# Antibody Fv design against a bacterial DUF2442 domain-containing protein

Target: MKWDVINVKSIAPLALQVQFADGTVGKVIFESSHLTGVFEALKNPVTFNQFHIDNVAVAWPGDIDLAPDAMYAQIKSHGEWVLR

Starting Fv, numbered sequentially along each chain: VH: DVQLQESGPSLVKPSQTLSLTCSVTGDSKSNNAWSWIRKFPGNRLEYMGYVNKDGIANYNPSLKSRISITRDTSKNQYYLDLNSVTTEDTATYYCANPDLYYWGQGTLVTVSA VL: DIVLTQSPATLSVTPGNSVSLSCRASQSIDDHLHWYQQKSHESPRLLIKYSSKLFSGIPSRFRGRGRGTRFRLSINSVETEDFGMYFCQQAYTLPFTFGGGTKLEIK

Folding the sequences together gives this model.
Amino acid sequence: MKWDVINVKSIAPLALQVQFADGTVGKVIFESSHLTGVFEALKNPVTFNQFHIDNVAVAWPGDIDLAPDAMYAQIKSHGEWVLR
Amino acid sequence: DVQLQESGPSLVKPSQTLSLTCSVTGDSKSNNAWSWIRKFPGNRLEYMGYVNKDGIANYNPSLKSRISITRDTSKNQYYLDLNSVTTEDTATYYCANPDLYYWGQGTLVTVSA
Amino acid sequence: DIVLTQSPATLSVTPGNSVSLSCRASQSIDDHLHWYQQKSHESPRLLIKYSSKLFSGIPSRFRGRGRGTRFRLSINSVETEDFGMYFCQQAYTLPFTFGGGTKLEIK
Repeated sequence: MKWDVINVKSIAPLALQVQFADGTVGKVIFESSHLTGVFEALKNPVTFNQFHIDNVAVAWPGDIDLAPDAMYAQIKSHGEWVLR
Repeated sequence: DVQLQESGPSLVKPSQTLSLTCSVTGDSKSNNAWSWIRKFPGNRLEYMGYVNKDGIANYNPSLKSRISITRDTSKNQYYLDLNSVTTEDTATYYCANPDLYYWGQGTLVTVSA
Repeated sequence: DIVLTQSPATLSVTPGNSVSLSCRASQSIDDHLHWYQQKSHESPRLLIKYSSKLFSGIPSRFRGRGRGTRFRLSINSVETEDFGMYFCQQAYTLPFTFGGGTKLEIK
């Protein structure tokens, strides 16, 4: 799928750069307001740094992941995805 | 419920390698990395680094290539090696969970000739 | 590295009075600041996580506040068991860093 994530790297605290299968590159940025519930663990940079690609999606230990199609749509529309 | 205990020699000579073990009990599933911290005489605390469940480590740049943090998955043990020590490495060494919410009792290591 | 500056270095107080401790960060760390107590011959004990969240088992006389670069720990009606060292720690970026501490002692 064009929105399959093929590369991910950290660019700042709570911020990632992602690359999709079609060559699209964009940023994913977490605001504090989003770090609740299952995402609360990501406030800890030790946990955040364990981002990886799991089955074409950005994921962390503990069954935390981001939907690649939603990420792709946000990056195509706005140049980045800011999770609030 | 999580319990951490540091162990190793209390006296190390300059230029040798300081080697410590952190033994973890009572951890079920929430902790995926373990950290080392040291406290110098005069109450200065320094975060040294961590190792995660996959054996990948992250180190304080201040320690450069002197530090190694590793694990033995079969023993639930985590190891700190600090090579080429000097008297400046005299400190109480602690292990802790990833959030630094739970710390071991600490072990004093003196570096002296 | 993010530098944390604690003040005062020493704070003398009569039990029953209230105190406030300061921690200032060299850059914004949002609410990613923890407060610890360490008594002689003990390990650090977490009091407050994320600036204002009281950790489990900590008495409610401890209260934290702040965001960005300026943080405070308050202790209402200091008890004799509260004397010891207090440290702030930033949990925003690696390596984690600690303040130099405030010694709380009996007046």

All structures and binding effects were computed, not measured.

## Light-chain contacts around target K43 and P45

Modeling suggested that, upon light-chain Y50P, the binder lost much of its affinity relative to the template, the best design so far. This CDR-L2 tyrosine had packed against target K43, and the mutant had no reliable pose. Proline probably removed a surface for the lysine to lie on and may have strained the loop.

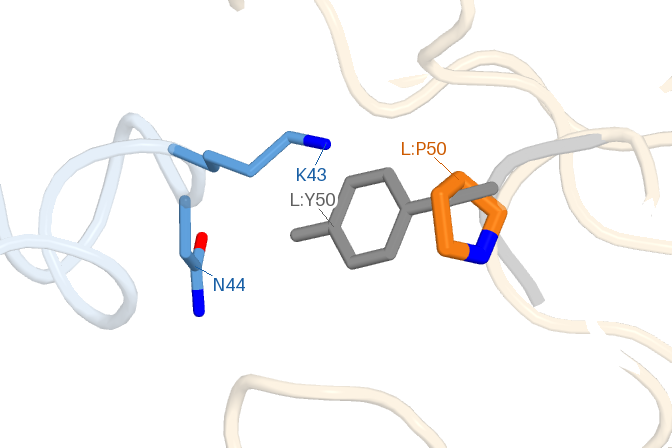
Light-chain Y50P overlaid on the template's pose near target K43 and N44, with the old side chain gray, the new one orange and target residues blue. In every panel, a dashed line is a polar contact in that particular model; the text follows the consensus of the predictions, so the two can differ.

Predicted engagement by the mutant with heavy-chain N32D and light-chain H32Y+L94F waned sharply. In the template, N32 hydrogen-bonded to target Q50, H32 lay against target K43, and L94 covered target P45 and V46. No dependable complex emerged to show which change mattered.

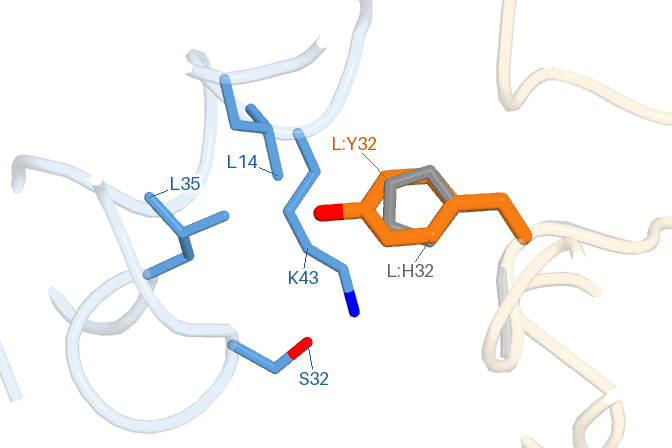
Light-chain H32Y overlaid on the template's pose, with target L14, S32, L35 and K43.

Light-chain L94F alone gave a far weaker predicted hit than the template, so it could have accounted for the previous loss. The model could not settle on a pose. Phenylalanine kept the hydrophobic character of this CDR-L3 leucine, suggesting that its rigid ring was the wrong shape for target P45 and V46.

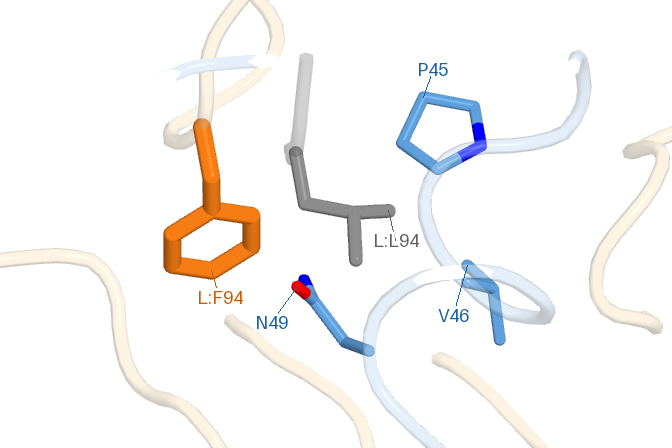
Light-chain L94F beside target P45, V46 and N49.

The mutant with heavy-chain D99N and light-chain D30S+L94P was predicted to engage much less strongly than the template. D99 had hydrogen-bonded to target N44, and D30 to target S32. Both lost their charge, while proline shortened the side chain facing target P45 and V46. The pose was too uncertain to separate these effects.

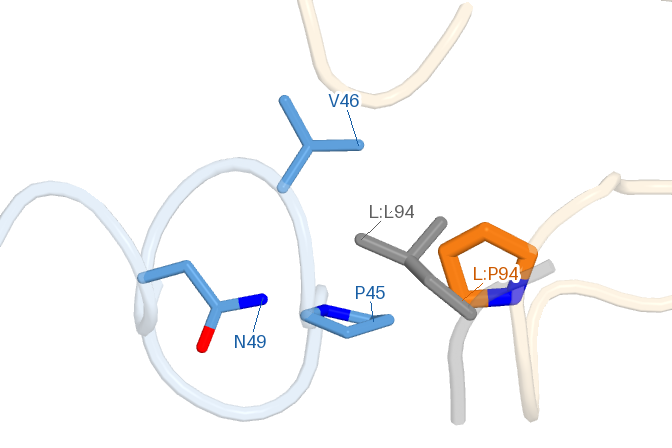
Light-chain L94P beside target P45, V46 and N49.

Upon light-chain Y50S, the modeled binder lost affinity. Serine only grazed target K43, and the hydrogen bond from heavy-chain N32 to target Q50 also disappeared. As with proline, the loss suggested that the lysine's long aliphatic stem needed a broad partner.

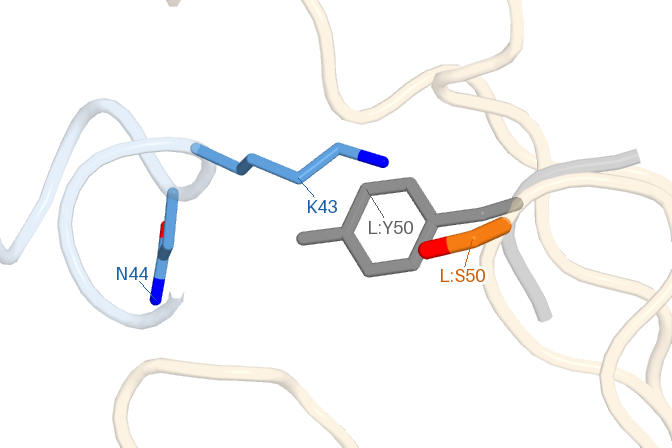
Light-chain Y50S beside target K43 and N44.

## CDR-L3 and the heavy-chain loops

Predicted engagement by the mutant with heavy-chain N32E and light-chain T93W intensified, and it became the template. In CDR-H1, glutamate traded the hydrogen bond to target Q50 for packing on target P61. In CDR-L3, threonine had scarcely reached target P13 and P45, whereas tryptophan lay against A12 and P13, where a strand runs into a loop. An indole suits such small nonpolar residues, although neither change was tested alone.

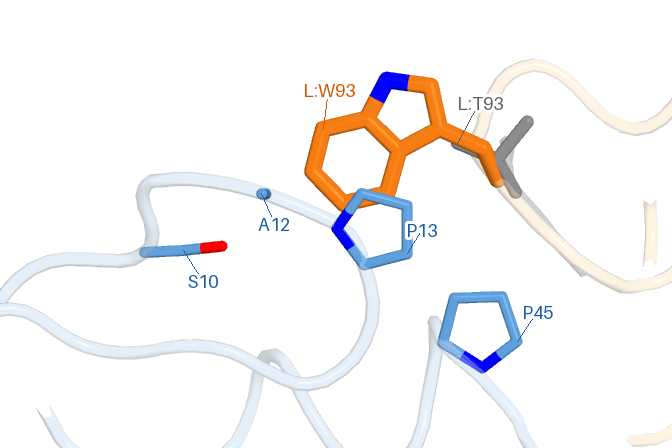
Light-chain T93W beside target S10, A12, P13 and P45.

Light-chain L94Y yielded a much weaker computed hit than the new template. Leucine's packing on target P45 and V46 gave way to an unreliable pose. This echoed phenylalanine and suggested little room for an aromatic ring at the start of this target helix.

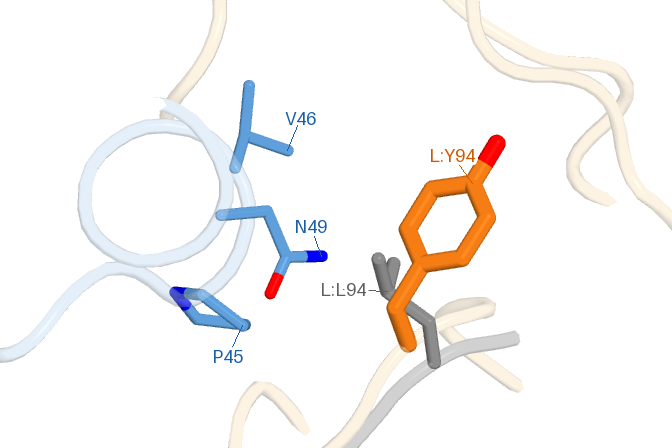
Light-chain L94Y beside target P45, V46 and N49.

The mutant with heavy-chain Y50R+N52I and light-chain H32R was expected to engage far less strongly than the template, and it could not be placed reliably. In CDR-H2, Y50 had packed on target V46 and N52 had hydrogen-bonded to target Q50, which an isoleucine side chain cannot do. H32 had packed on target K43 and hydrogen-bonded to its backbone. Arginines beside a valine and a lysine were plausibly both poor matches.

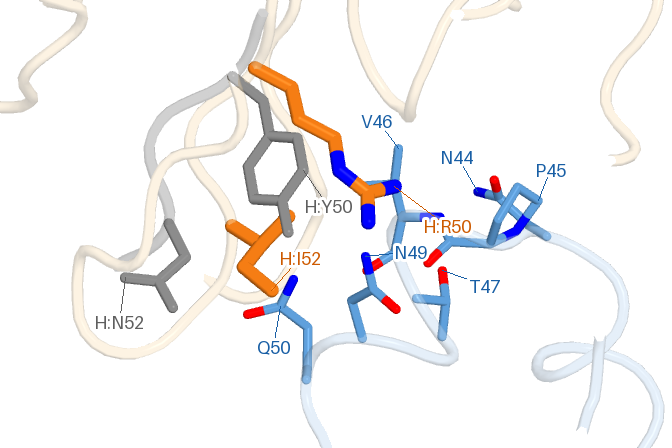
Heavy-chain Y50R+N52I overlaid on the template's pose, with target N44, P45, V46, T47, N49 and Q50.

Modeling suggested that, upon heavy-chain P98F and light-chain H32E+A91E, affinity fell steeply. P98 in CDR-H3 had packed on target V46 and made a backbone hydrogen bond to target N44, while A91 had only brushed target K43 and P45. Glutamate in place of H32 might have complemented K43, but no credible pose formed. Added bulk, buried charge or an altered loop could each have been responsible.

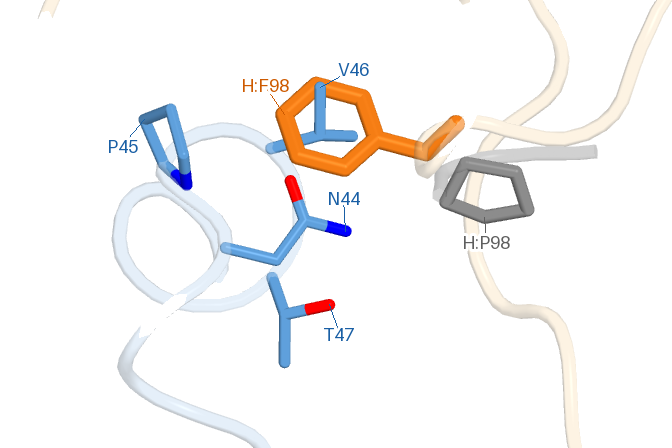
Heavy-chain P98F overlaid on the template's pose, with target N44, P45, V46 and T47.

Computed engagement by the mutant with heavy-chain E32R+Y50I and light-chain K53S waned greatly. The changes replaced the residues packing on target P61 and V46 and removed a salt bridge from K53 to target E40. Serine also removed a positive charge near target K43, but any benefit was hidden, and the pose remained unresolved.

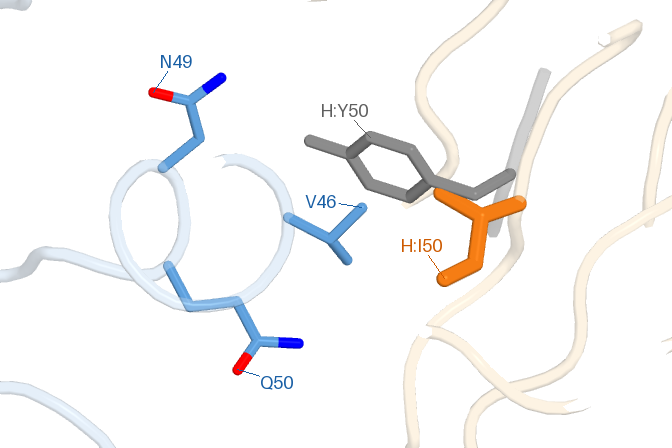
Heavy-chain Y50I beside target V46, N49 and Q50.

Heavy-chain P98L+D99L made a far weaker predicted hit than the template, with no trustworthy pose. Both original residues had hydrogen-bonded to target N44. Leucine could not replace the aspartate's polar side chain, and losing proline may have loosened the backbone that met N44.

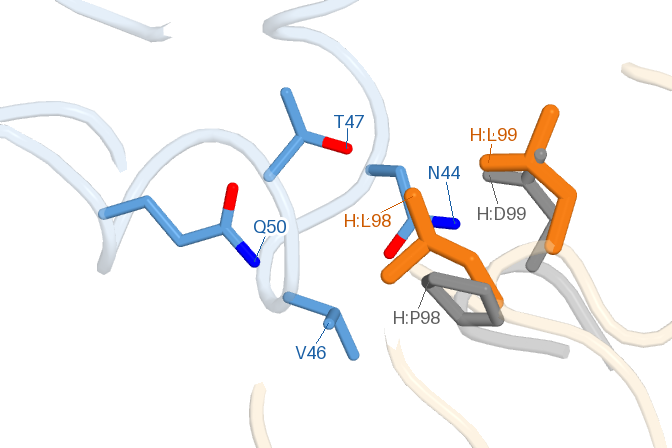
Heavy-chain P98L+D99L beside target N44, V46, T47 and Q50.

The light-chain A91L+W93R mutant was modeled as engaging much less strongly than the template. Arginine replaced the indole on target A12 and P13 with a flexible, charged group, while leucine added branched bulk where alanine had skimmed K43 and P45. Either could have contributed, as the binding geometry was uncertain.

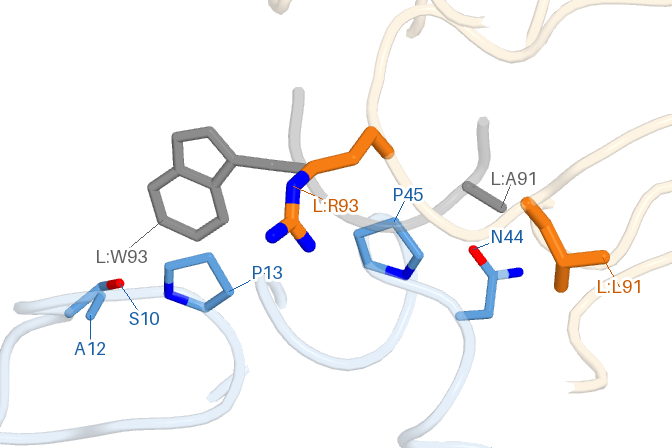
Light-chain A91L+W93R beside target S10, A12, P13, N44 and P45.

Upon heavy-chain D99N and light-chain Y50I, the binder was predicted to lose affinity. Asparagine still touched target N44 but no longer hydrogen-bonded to it. Isoleucine still packed on target K43, and light-chain K53 no longer sat near that like charge. The lost bond or the smaller packing surface may have outweighed this relief.

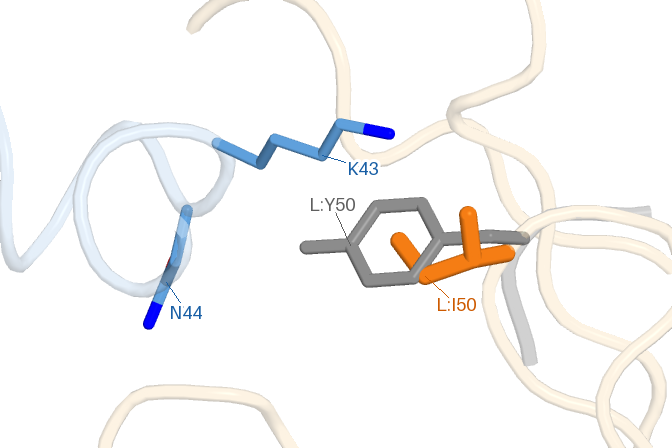
Light-chain Y50I beside target K43 and N44.

## The target surface from N44 to Q50

Modeled engagement by the mutant with heavy-chain Y50L and light-chain L94Y+F96W dropped sharply, leaving no convincing pose. All three original residues had packed on target V46, and the light-chain pair also on P45. Because L94Y had caused a large loss alone, this said little about the other changes.

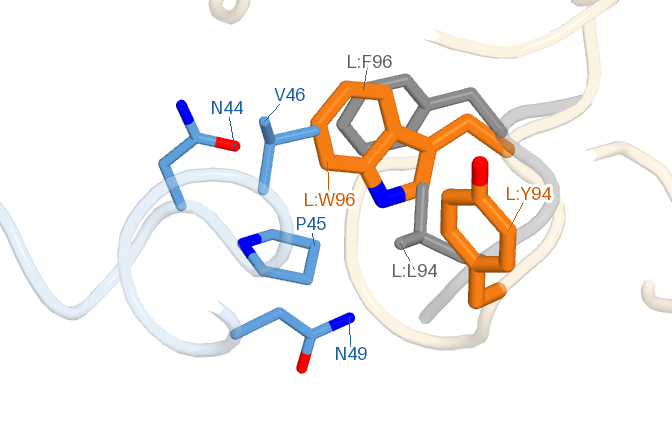
Light-chain L94Y+F96W overlaid on the template's pose, with target N44, P45, V46 and N49.

Heavy-chain A33I gave a stronger predicted hit and became the template. This CDR-H1 alanine had hardly reached target V46, whereas isoleucine packed on both V46 and Q50. Heavy-chain Y50 also gained a hydrogen bond to Q50. The gain belonged to this single change, probably because the larger aliphatic side chain filled spare space along the helix.

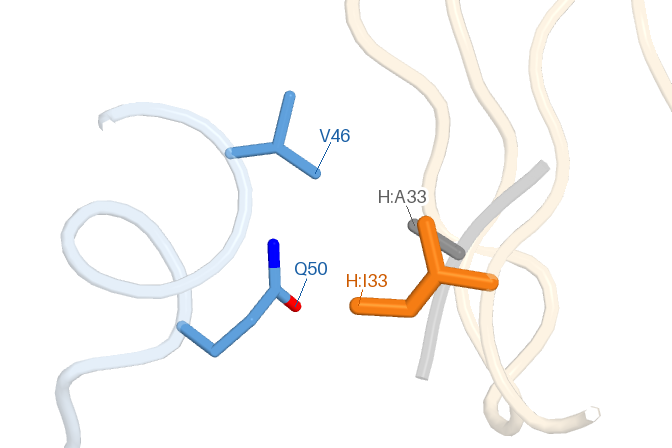
Heavy-chain A33I beside target V46 and Q50.

The mutant with heavy-chain W34L and light-chain A91Q+F96L was predicted to engage more strongly than the template and was carried forward. Unlike alanine, glutamine packed on target N44 and hydrogen-bonded to it, amide to amide. L96 only brushed target P45 and V46, where phenylalanine had packed, and heavy-chain position 34 had no steady target contact before or after.

Nearby, heavy-chain Y50 gained a hydrogen bond to target N49, and light-chain L94 left V46. Light-chain H32 now packed on target S32 and hydrogen-bonded to it, while light-chain D30 lost its bond there. Q91 offered the most direct explanation, but no mutant isolated it.

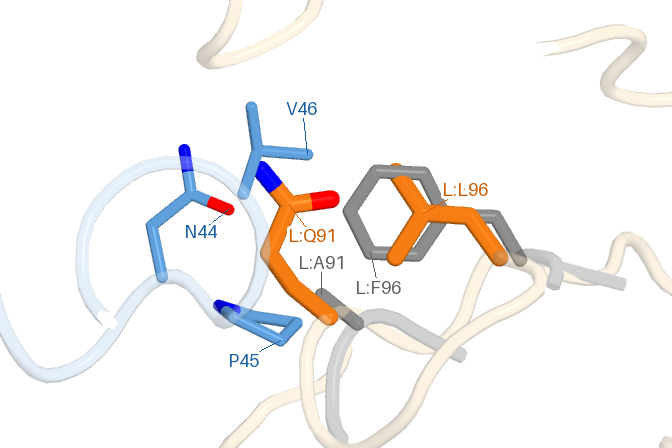
Light-chain A91Q+F96L beside target N44, P45 and V46.

## The whole interface

The best design combined heavy-chain N32E+A33I+W34L with light-chain A91Q+T93W+F96L. Its predicted binding was far better than that of the starting Fv, with moderate confidence in the modeled interface.

Final Fv: VH: DVQLQESGPSLVKPSQTLSLTCSVTGDSKSNEILSWIRKFPGNRLEYMGYVNKDGIANYNPSLKSRISITRDTSKNQYYLDLNSVTTEDTATYYCANPDLYYWGQGTLVTVSA VL: DIVLTQSPATLSVTPGNSVSLSCRASQSIDDHLHWYQQKSHESPRLLIKYSSKLFSGIPSRFRGRGRGTRFRLSINSVETEDFGMYFCQQQYWLPLTFGGGTKLEIK

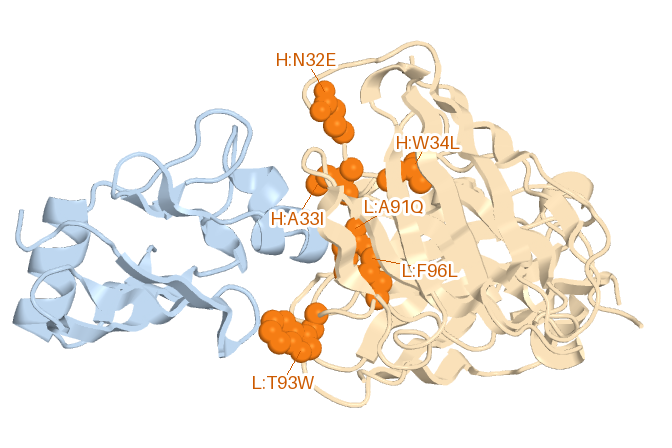
The final complex, with the target pale blue, the binder pale orange and side chains that differ from the start as orange spheres.

The predictions favored close nonpolar packing around target P45 and V46, with heavy-chain I33, Y50 and P98 on V46 and light-chain L94 on P45. Target N44 was best served by hydrogen-bonding partners: heavy-chain D99, the P98 backbone and light-chain Q91. Heavy-chain Y50 and N52 supplied polar groups for target Q50, with Y50 also reaching N49.

On the light chain, the favored arrangement placed the Y50 and H32 rings against target K43, with acidic D31 forming a salt bridge to it. Aromatic Y92 and W93 covered target P13, and W93 extended to A12.

The clearest changes to avoid were aromatics at light-chain 94 and proline or serine at light-chain 50. Replacing heavy-chain Y50, P98 or D99, or light-chain H32, was also disfavored, though only ever in combination. Overall, the predictions favored keeping these anchors and extending residues that barely reached the target, with nonpolar groups toward V46 and P13 and a neutral polar group toward N44.